Engineer: The target is the adaptor protein ClpS core domain-containing protein from Lentisphaerae bacterium RIFOXYA12_FULL_48_11, possibly just one domain of it.

Target sequence: MATISNNPAITVDISSAVKPEDMYQVILWNDDHNEAFFVVRCLMQVFNHDSPLAIKIMLEANNNGKAIAEVEGAESAKLHGEQMQSFGLTVTVEKI

Starting nanobody, numbered sequentially along the chain: QVQLVESGGGSVQAGGSLRLSCAASGYILSILRIAWFRQAPGKGDERVAVIDRYTDDTNYADSVKGRFTISQDNAKNTVYLQMNSLKPEDTALYYCASQGVDGEPDDYGNWGQGTQVTVSS

Predicted complex (target, then binder):
């Protein structure tokens, strides 16, 4: 490891830090056409959620009409939204 | 609220078989796992089999592997324990319990009343 010199002229400017990427919500909408078990498995497969989280998302959609399945960047949200739609689930992708 | 009701217990000779049932009712969508426990005289509770409701993953205690099988019928909201090659040491009160999605790992917050299994030599 290189020795760091004690030079007070070295500064770190964090005011020009990386700007946040635009973030999108993948929203799962309740529909009465799909079984809860199938919805949970889709959430696990598409978003790599564990069972407890996938169940909570499914329950929120079932009880409240919709739930946020994931928040991610534009390309990932589009890909995952399309995957969920291909399984027959009602999903929208919305910018925050 | 989840309610669990066991059935299928009884007396059987060593080498015999029994099938236990655990019927769930109430807020069943929140159930993550159902497990069968047993309490034998002079011993603490033993978790003998577990099934994950949504993935069908199963796990067994070493004492019952190869002899007991846990399964479920989601249309009937019922979990089964098929017990084969029963031994006198399997004599116990058998009960099922559920772990909710909001519970701590390995925390079973709802319990049935239990069903007695007696295996005679």
């Amino acid at each position: 490891m290189a020795t760091i010199s004690n030079n007070p002229a070295i500064t770190v400017d964090i005011s020009s830090a990386v700007k946040p990427e635009d973030m999108y919500q993948v929203i799962l909408w309740n529909d009465d056409h799909n079984e809860a078990f199938f919805v949970v498995r889709c959430l696990m497969q598409v978003f790599n959620h564990d069972s407890p989280l996938a169940i909570k998302i499914m329950l929120e959609a079932n009880n409240n009409g919709k739930a946020i399945a994931e928040v991610e960047g534009a390309e990932s949200a589009k890909l995952h939204g399309e995957q969920m739609q291909s399984f027959g689930l009602t999903v929208t992708v919305e910018k925050i | 609220q989840v309610q669990l009701v066991e059935s299928g217990g009884g007396s059987v000779q060593a080498g015999g078989s029994l099938r236990l049932s655990c019927a769930a009712s109430g807020y069943i969508l929140s159930i993550l796992r159902i497990a069968w426990f047993r309490q034998a005289p002079g011993k603490g509770d033993e978790r003998v089999a577990v099934i994950d409701r949504y993935t069908d993953d199963t796990n067994y205690a070493d004492s019952v592997k190869g002899r007991f099988t846990i399964s479920q019928d989601n249309a009937k909201n019922t979990v089964y324990l098929q017990m084969n090659s029963l031994k006198p040491e399997d004599t116990a009160l058998y009960y099922c319990a559920s772990q909710g999605v909001d519970g701590e790992p390995d925390d079973y917050g709802n319990w049935g009343q239990g069903t007695q299994v007696t295996v005679s030599s």

How does it sit?

Analyst: It lies against a helical surface. In CDR1, Tyr27 hydrogen-bonds to target Asn63, Leu29 rests on target Leu59, and Leu32 meets target Ser51 and Pro52. In CDR2, Tyr54 covers target Phe37, Val40 and Ile55, while Thr55 touches target Met44. The binder's Arg53 and framework Asn74 also lean on Phe37. From CDR3, Val101 nestles against target Pro52, Ile55 and Lys56, and Asp102 forms a salt bridge with that lysine.

Every structure and outcome here is a model's prediction, untested by experiment.

Engineer: What does aspartate in place of Gly100, in CDR3, do?

Analyst: The modelled interface improves, and this becomes the working design. Neither residue makes steady contact with the target, so the contacts don't explain the gain. Replacing flexible glycine might restrain the loop.

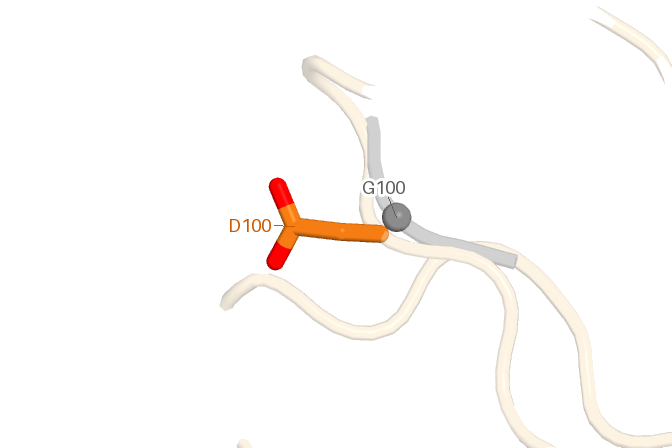
Aspartate in place of Gly100, with the old side chain gray and the new orange; target residues, blue in close-ups, are too distant to appear. Only one of the repeated predictions is pictured each time, with dashes for its possible hydrogen bonds; only those that persist from model to model count as bonds in the text.

Engineer: And tryptophan in place of Leu29, in CDR1?

Analyst: That is predicted to be neutral and is not kept. In the working design, leucine only grazes target Ala36, Ile55, Met58, Leu59 and Asn62. Tryptophan merely brushes Ile55, Met58 and Leu59, and binder Thr55 loses target Met44. The extra bulk apparently finds no snug seat.

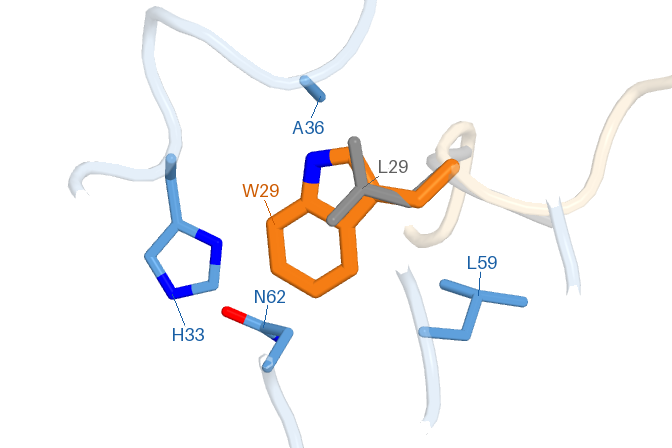
Tryptophan in place of Leu29, with target His33, Ala36, Leu59 and Asn62.

Engineer: What about tyrosine in place of Leu32, in the same loop?

Analyst: It performs about equally in silico, so leucine stays. Leucine now rests on target Pro52 alone, whereas the ring also reaches Ser51 and Ile55. Touching more residues need not mean a better fit.

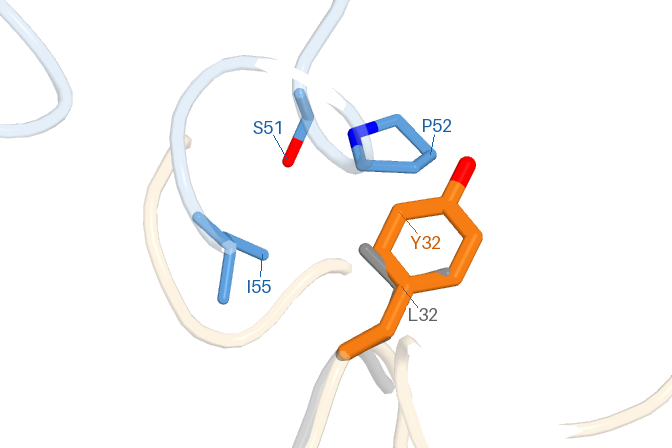
Tyrosine in place of Leu32, with target Ser51, Pro52 and Ile55.

Engineer: How does aspartate in place of Val101, in CDR3, fare?

Analyst: It is predicted to impair binding severely and is dropped. Valine lies against target Pro52, Ile55 and Lys56; with aspartate, the complex cannot be placed reliably. Despite the nearby lysine, shielding a charge from water against this largely nonpolar patch is probably costly.

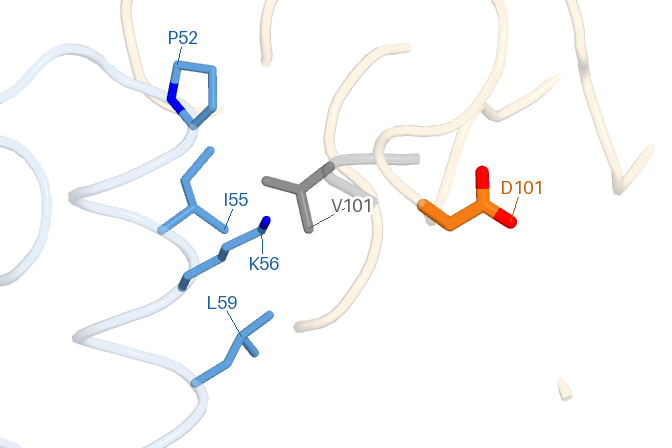
Aspartate in place of Val101, with target Pro52, Ile55, Lys56 and Leu59.

Engineer: What happens with glutamine in place of Leu32?

Analyst: The modelled interface is about as good, and the working design stands. Glutamine trades leucine's contact with target Pro52 for a hydrogen bond to Ser51 and packing against Ile55. A polar group seems tolerable here when it has a partner.

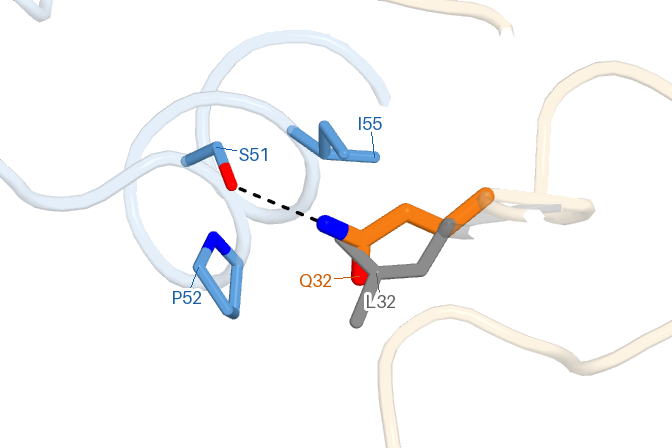
Glutamine in place of Leu32, with target Ser51, Pro52 and Ile55.

Engineer: And leucine in place of Tyr54, in CDR2?

Analyst: The modelled interface deteriorates sharply, so tyrosine stays. Its ring spans target Ala36, Phe37, Val40, Ile55 and Met58, while the leucine variant yields no trustworthy arrangement. A shorter, branched side chain probably cannot cover that broad hydrophobic surface.

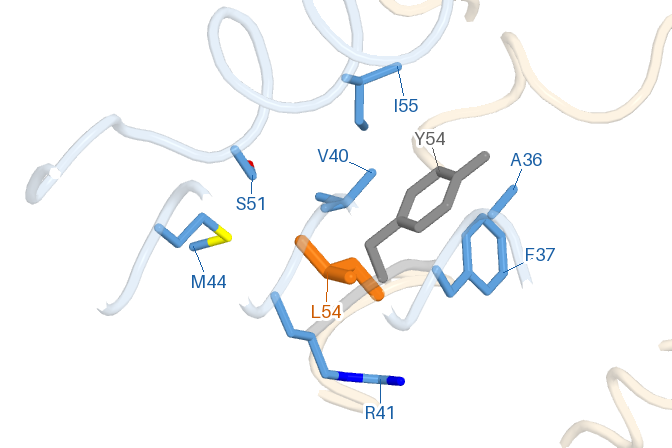
Leucine in place of Tyr54, with target residues including Ala36, Phe37, Val40 and Ile55.

Engineer: What does isoleucine in place of Val101 give?

Analyst: This variant is expected to be a weaker binder and is set aside. Isoleucine retains target Ile55 and Lys56 but loses Pro52, although binder Leu29 settles onto target Ala36. One added carbon may be enough to disturb a close fit.

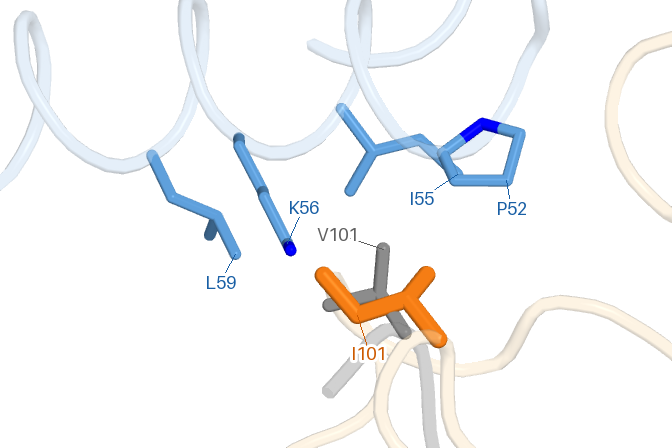
Isoleucine in place of Val101, with target Pro52, Ile55, Lys56 and Leu59.

Engineer: How about tyrosine in place of Leu29?

Analyst: The prediction is essentially unchanged, and leucine remains. Tyrosine turns leucine's glancing contacts into real packing on target Ala36 and Phe37, but binder Thr55 again loses target Met44. Gain and loss may cancel.

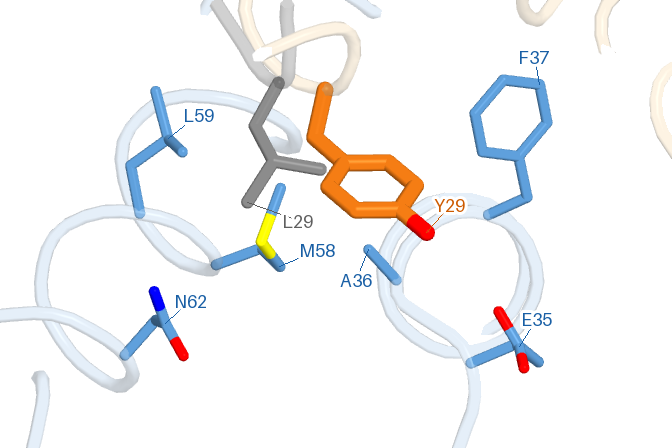
Tyrosine in place of Leu29, with target residues including Ala36, Phe37, Met58 and Leu59.

Engineer: What comes of serine in place of Asp102, in CDR3?

Analyst: It is predicted to be neutral, and aspartate is retained. The salt bridge to target Lys56 disappears, and serine makes no lasting contact. Charge pairs at a surface often contribute little because water competes for both partners, which may apply here.

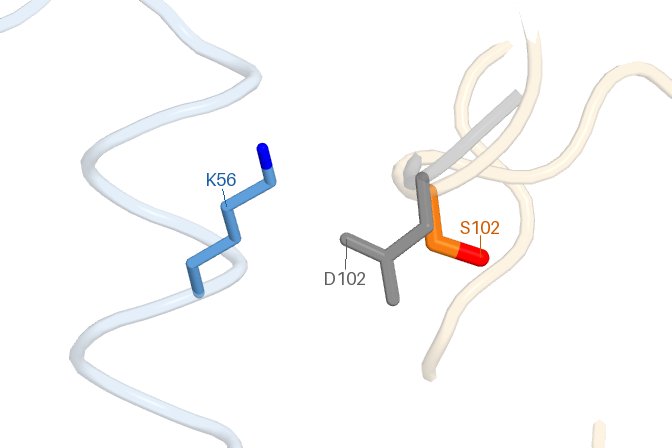
Serine in place of Asp102, with target Lys56.

Engineer: And tyrosine in place of Thr55, in CDR2?

Analyst: It underperforms in silico and is discarded. Threonine sits against target Met44, but the tyrosine variant has no dependable placement. The ring may be too large, though that cannot be read from contacts.

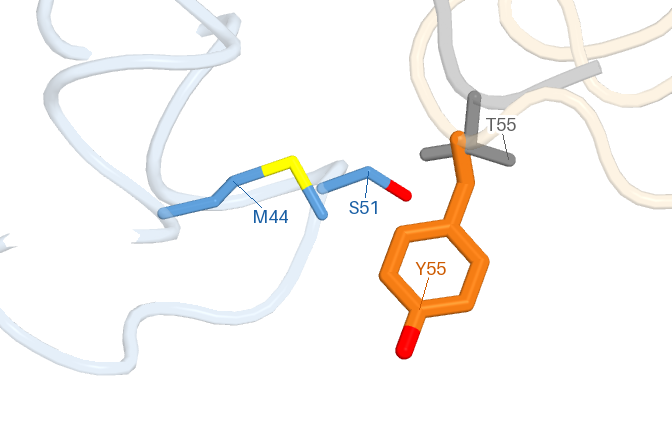
Tyrosine in place of Thr55, with target Met44 and Ser51.

Engineer: What is the effect of leucine in place of Val101?

Analyst: The replacement is predicted to be deleterious, so valine stays. Leucine touches the same target residues, Pro52, Ile55 and Lys56, so the contacts alone offer no reason. Together with isoleucine, it suggests a space that suits valine's compact shape.

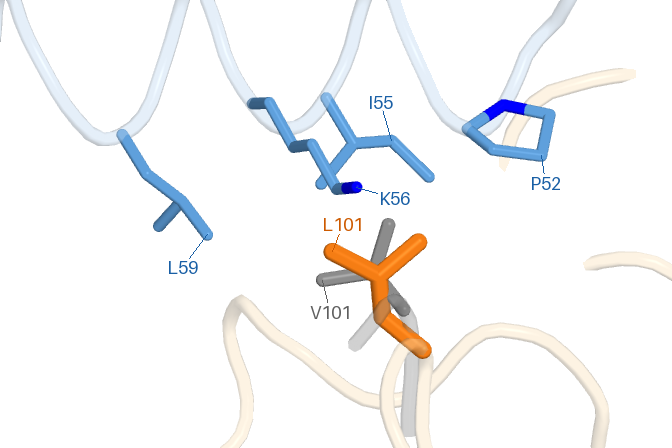
Leucine in place of Val101, with target Pro52, Ile55, Lys56 and Leu59.

Engineer: How does arginine in place of Tyr27, in CDR1, turn out?

Analyst: It makes no appreciable difference in silico and is not adopted. In this working design, tyrosine only skims target Leu59 and Asn63, and arginine holds on to nothing. There was apparently little to lose.

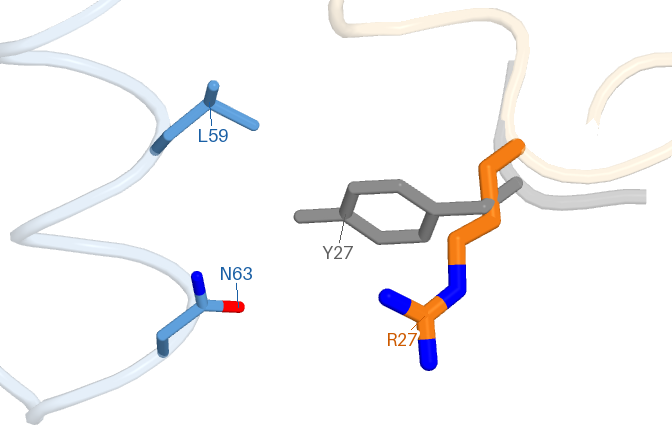
Arginine in place of Tyr27, with target Leu59 and Asn63.

Engineer: What about asparagine in place of Asp52, in CDR2?

Analyst: This is predicted to improve binding, and it joins Asp100 in the working design. Aspartate hardly reaches target Ser51, whereas asparagine hydrogen-bonds to it. The amide is similar in size but uncharged, and can donate hydrogen bonds as well as accept them, which plausibly suits a spot that the target shields from water.

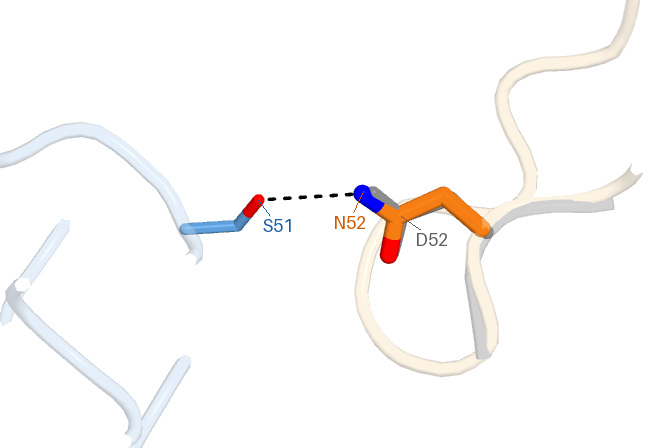
Asparagine in place of Asp52, with target Ser51.

Engineer: And leucine in place of Arg53, next door?

Analyst: The modelled interface deteriorates, so arginine stays. It lies against target Phe37, which leucine scarcely touches, and binder Leu32 also loses target Pro52. Arginine's reach and flat, charged tip may suit an aromatic ring better than a shorter hydrophobic group does.

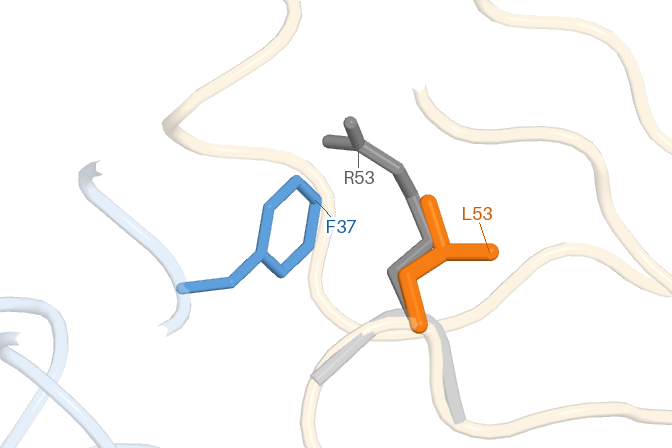
Leucine in place of Arg53, with target Phe37 and the old binder laid onto the new pose.

Engineer: What does isoleucine in place of Leu32 do?

Analyst: The result is expected to be a stronger binder and becomes the working design. Isoleucine keeps target Pro52 and adds Ile55, while binder Tyr54 regains packing on target Met58. Tyrosine and glutamine at binder position 32 also reached Ile55 without benefit, in an earlier design, so the advantage may lie in how a compact side chain, branched near the backbone, fits there.

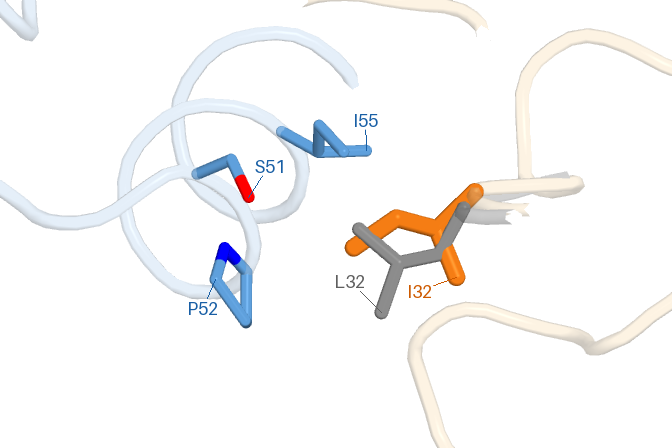
Isoleucine in place of Leu32, with target Ser51, Pro52 and Ile55.

Engineer: How about isoleucine in place of Thr58, in CDR2?

Analyst: Predicted binding stays level, and threonine is kept. Neither side chain engages the target steadily, so the added hydrophobic surface presumably has nothing to meet.

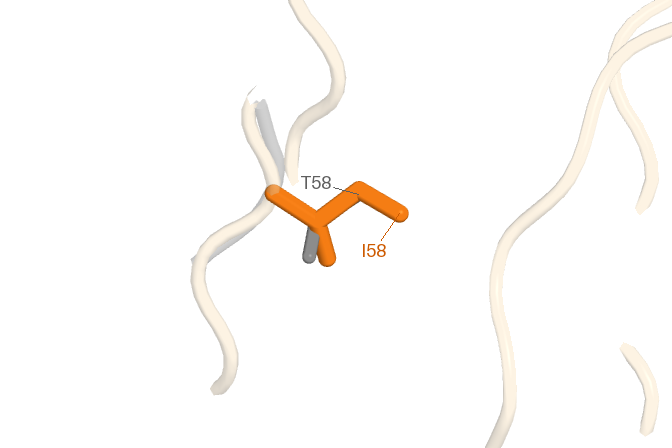
Isoleucine in place of Thr58, with no target residue near enough to draw.

Engineer: And tryptophan in place of Ser30, in CDR1?

Analyst: It underperforms by a wide margin in silico and is rejected. Serine just brushes target Leu59, and tryptophan packs against it, so the visible contact does not account for the loss. The large ring might strain the loop or crowd its neighbors.

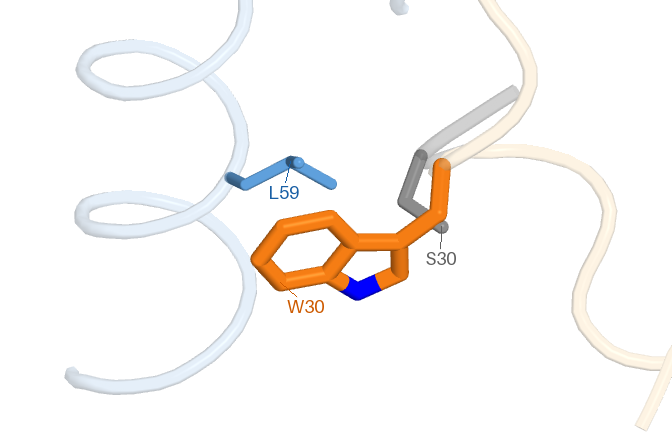
Tryptophan in place of Ser30, with target Leu59.

Engineer: What happens with phenylalanine in place of Tyr54?

Analyst: It is predicted to be strongly deleterious, so tyrosine remains. Phenylalanine still covers target Phe37, Val40 and Ile55 but loses Met58. Only the hydroxyl is removed, and no hydrogen bond is evident for it, so the size of the loss is not fully explained. With leucine also faring poorly in the model, the site seems to need tyrosine's full shape.

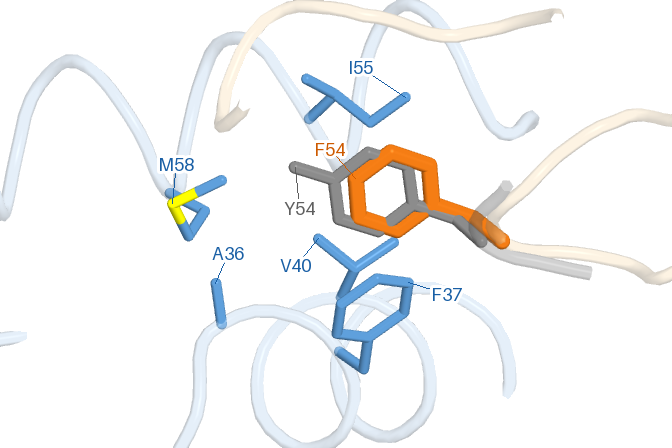
Phenylalanine in place of Tyr54, with target Ala36, Phe37, Val40, Ile55 and Met58.

Engineer: And alanine in place of Ile32?

Analyst: That is expected to be a much weaker binder, and isoleucine stays. Alanine gives up target Pro52 and only grazes Ile55. Binder Asn52 also loses its hydrogen bond to target Ser51, and binder Val101 slips off target Lys56. A substantial side chain here appears to support the surrounding interface.

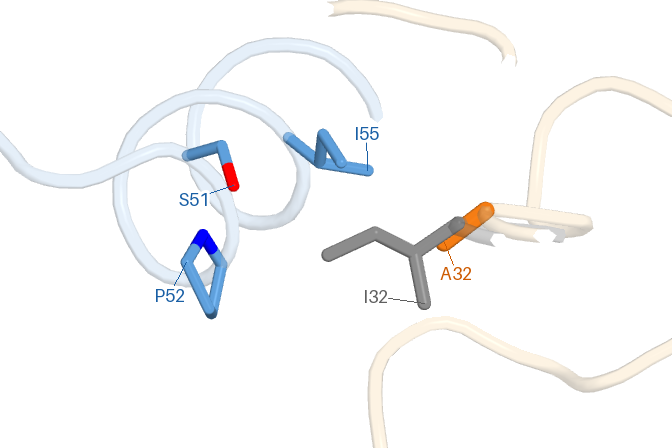
Alanine in place of Ile32, with target Ser51, Pro52 and Ile55.

Engineer: Which design comes out best overall?

Analyst: The one with aspartate in place of Gly100, asparagine in place of Asp52 and isoleucine in place of Leu32. It far outperforms the starting design in silico, though confidence in its modelled interface is only moderate.

Final sequence: QVQLVESGGGSVQAGGSLRLSCAASGYILSIIRIAWFRQAPGKGDERVAVINRYTDDTNYADSVKGRFTISQDNAKNTVYLQMNSLKPEDTALYYCASQDVDGEPDDYGNWGQGTQVTVSS

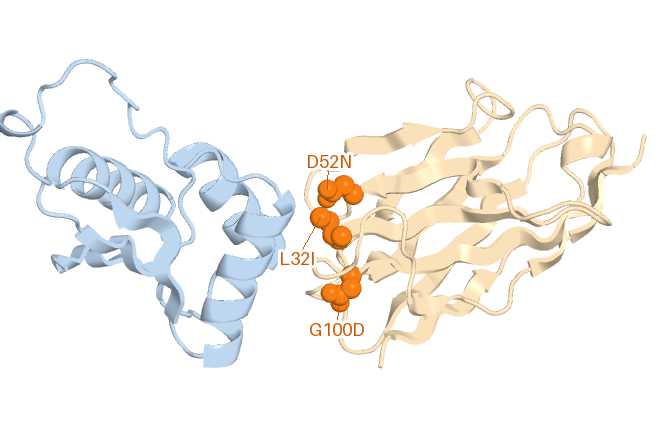
The whole final complex, with the target pale blue, the binder pale orange and side chains that differ from the start as orange spheres.

Engineer: What does this target want from a binder?

Analyst: The predictions favor closely fitted side chains around target Ile55. On the binder, that means tyrosine at 54 across target Phe37, Val40, Ile55 and Met58, compact valine at 101 against target Pro52, Ile55 and Lys56, and isoleucine at 32 over target Pro52 and Ile55. Around that core, they favor uncharged Asn52 bonding to target Ser51, long Arg53 on target Phe37 and small Thr55 beside target Met44. Binder Asp100 is favored without a steady contact.

Binder positions 27, 29, 58 and 102 tolerate the replacements tried, even the loss of a salt bridge. The predictions argue against charge or extra bulk at binder position 101, trimming 32 to alanine, swapping 53 or 54 for leucine, removing Tyr54's hydroxyl, and putting large rings at 30 or 55.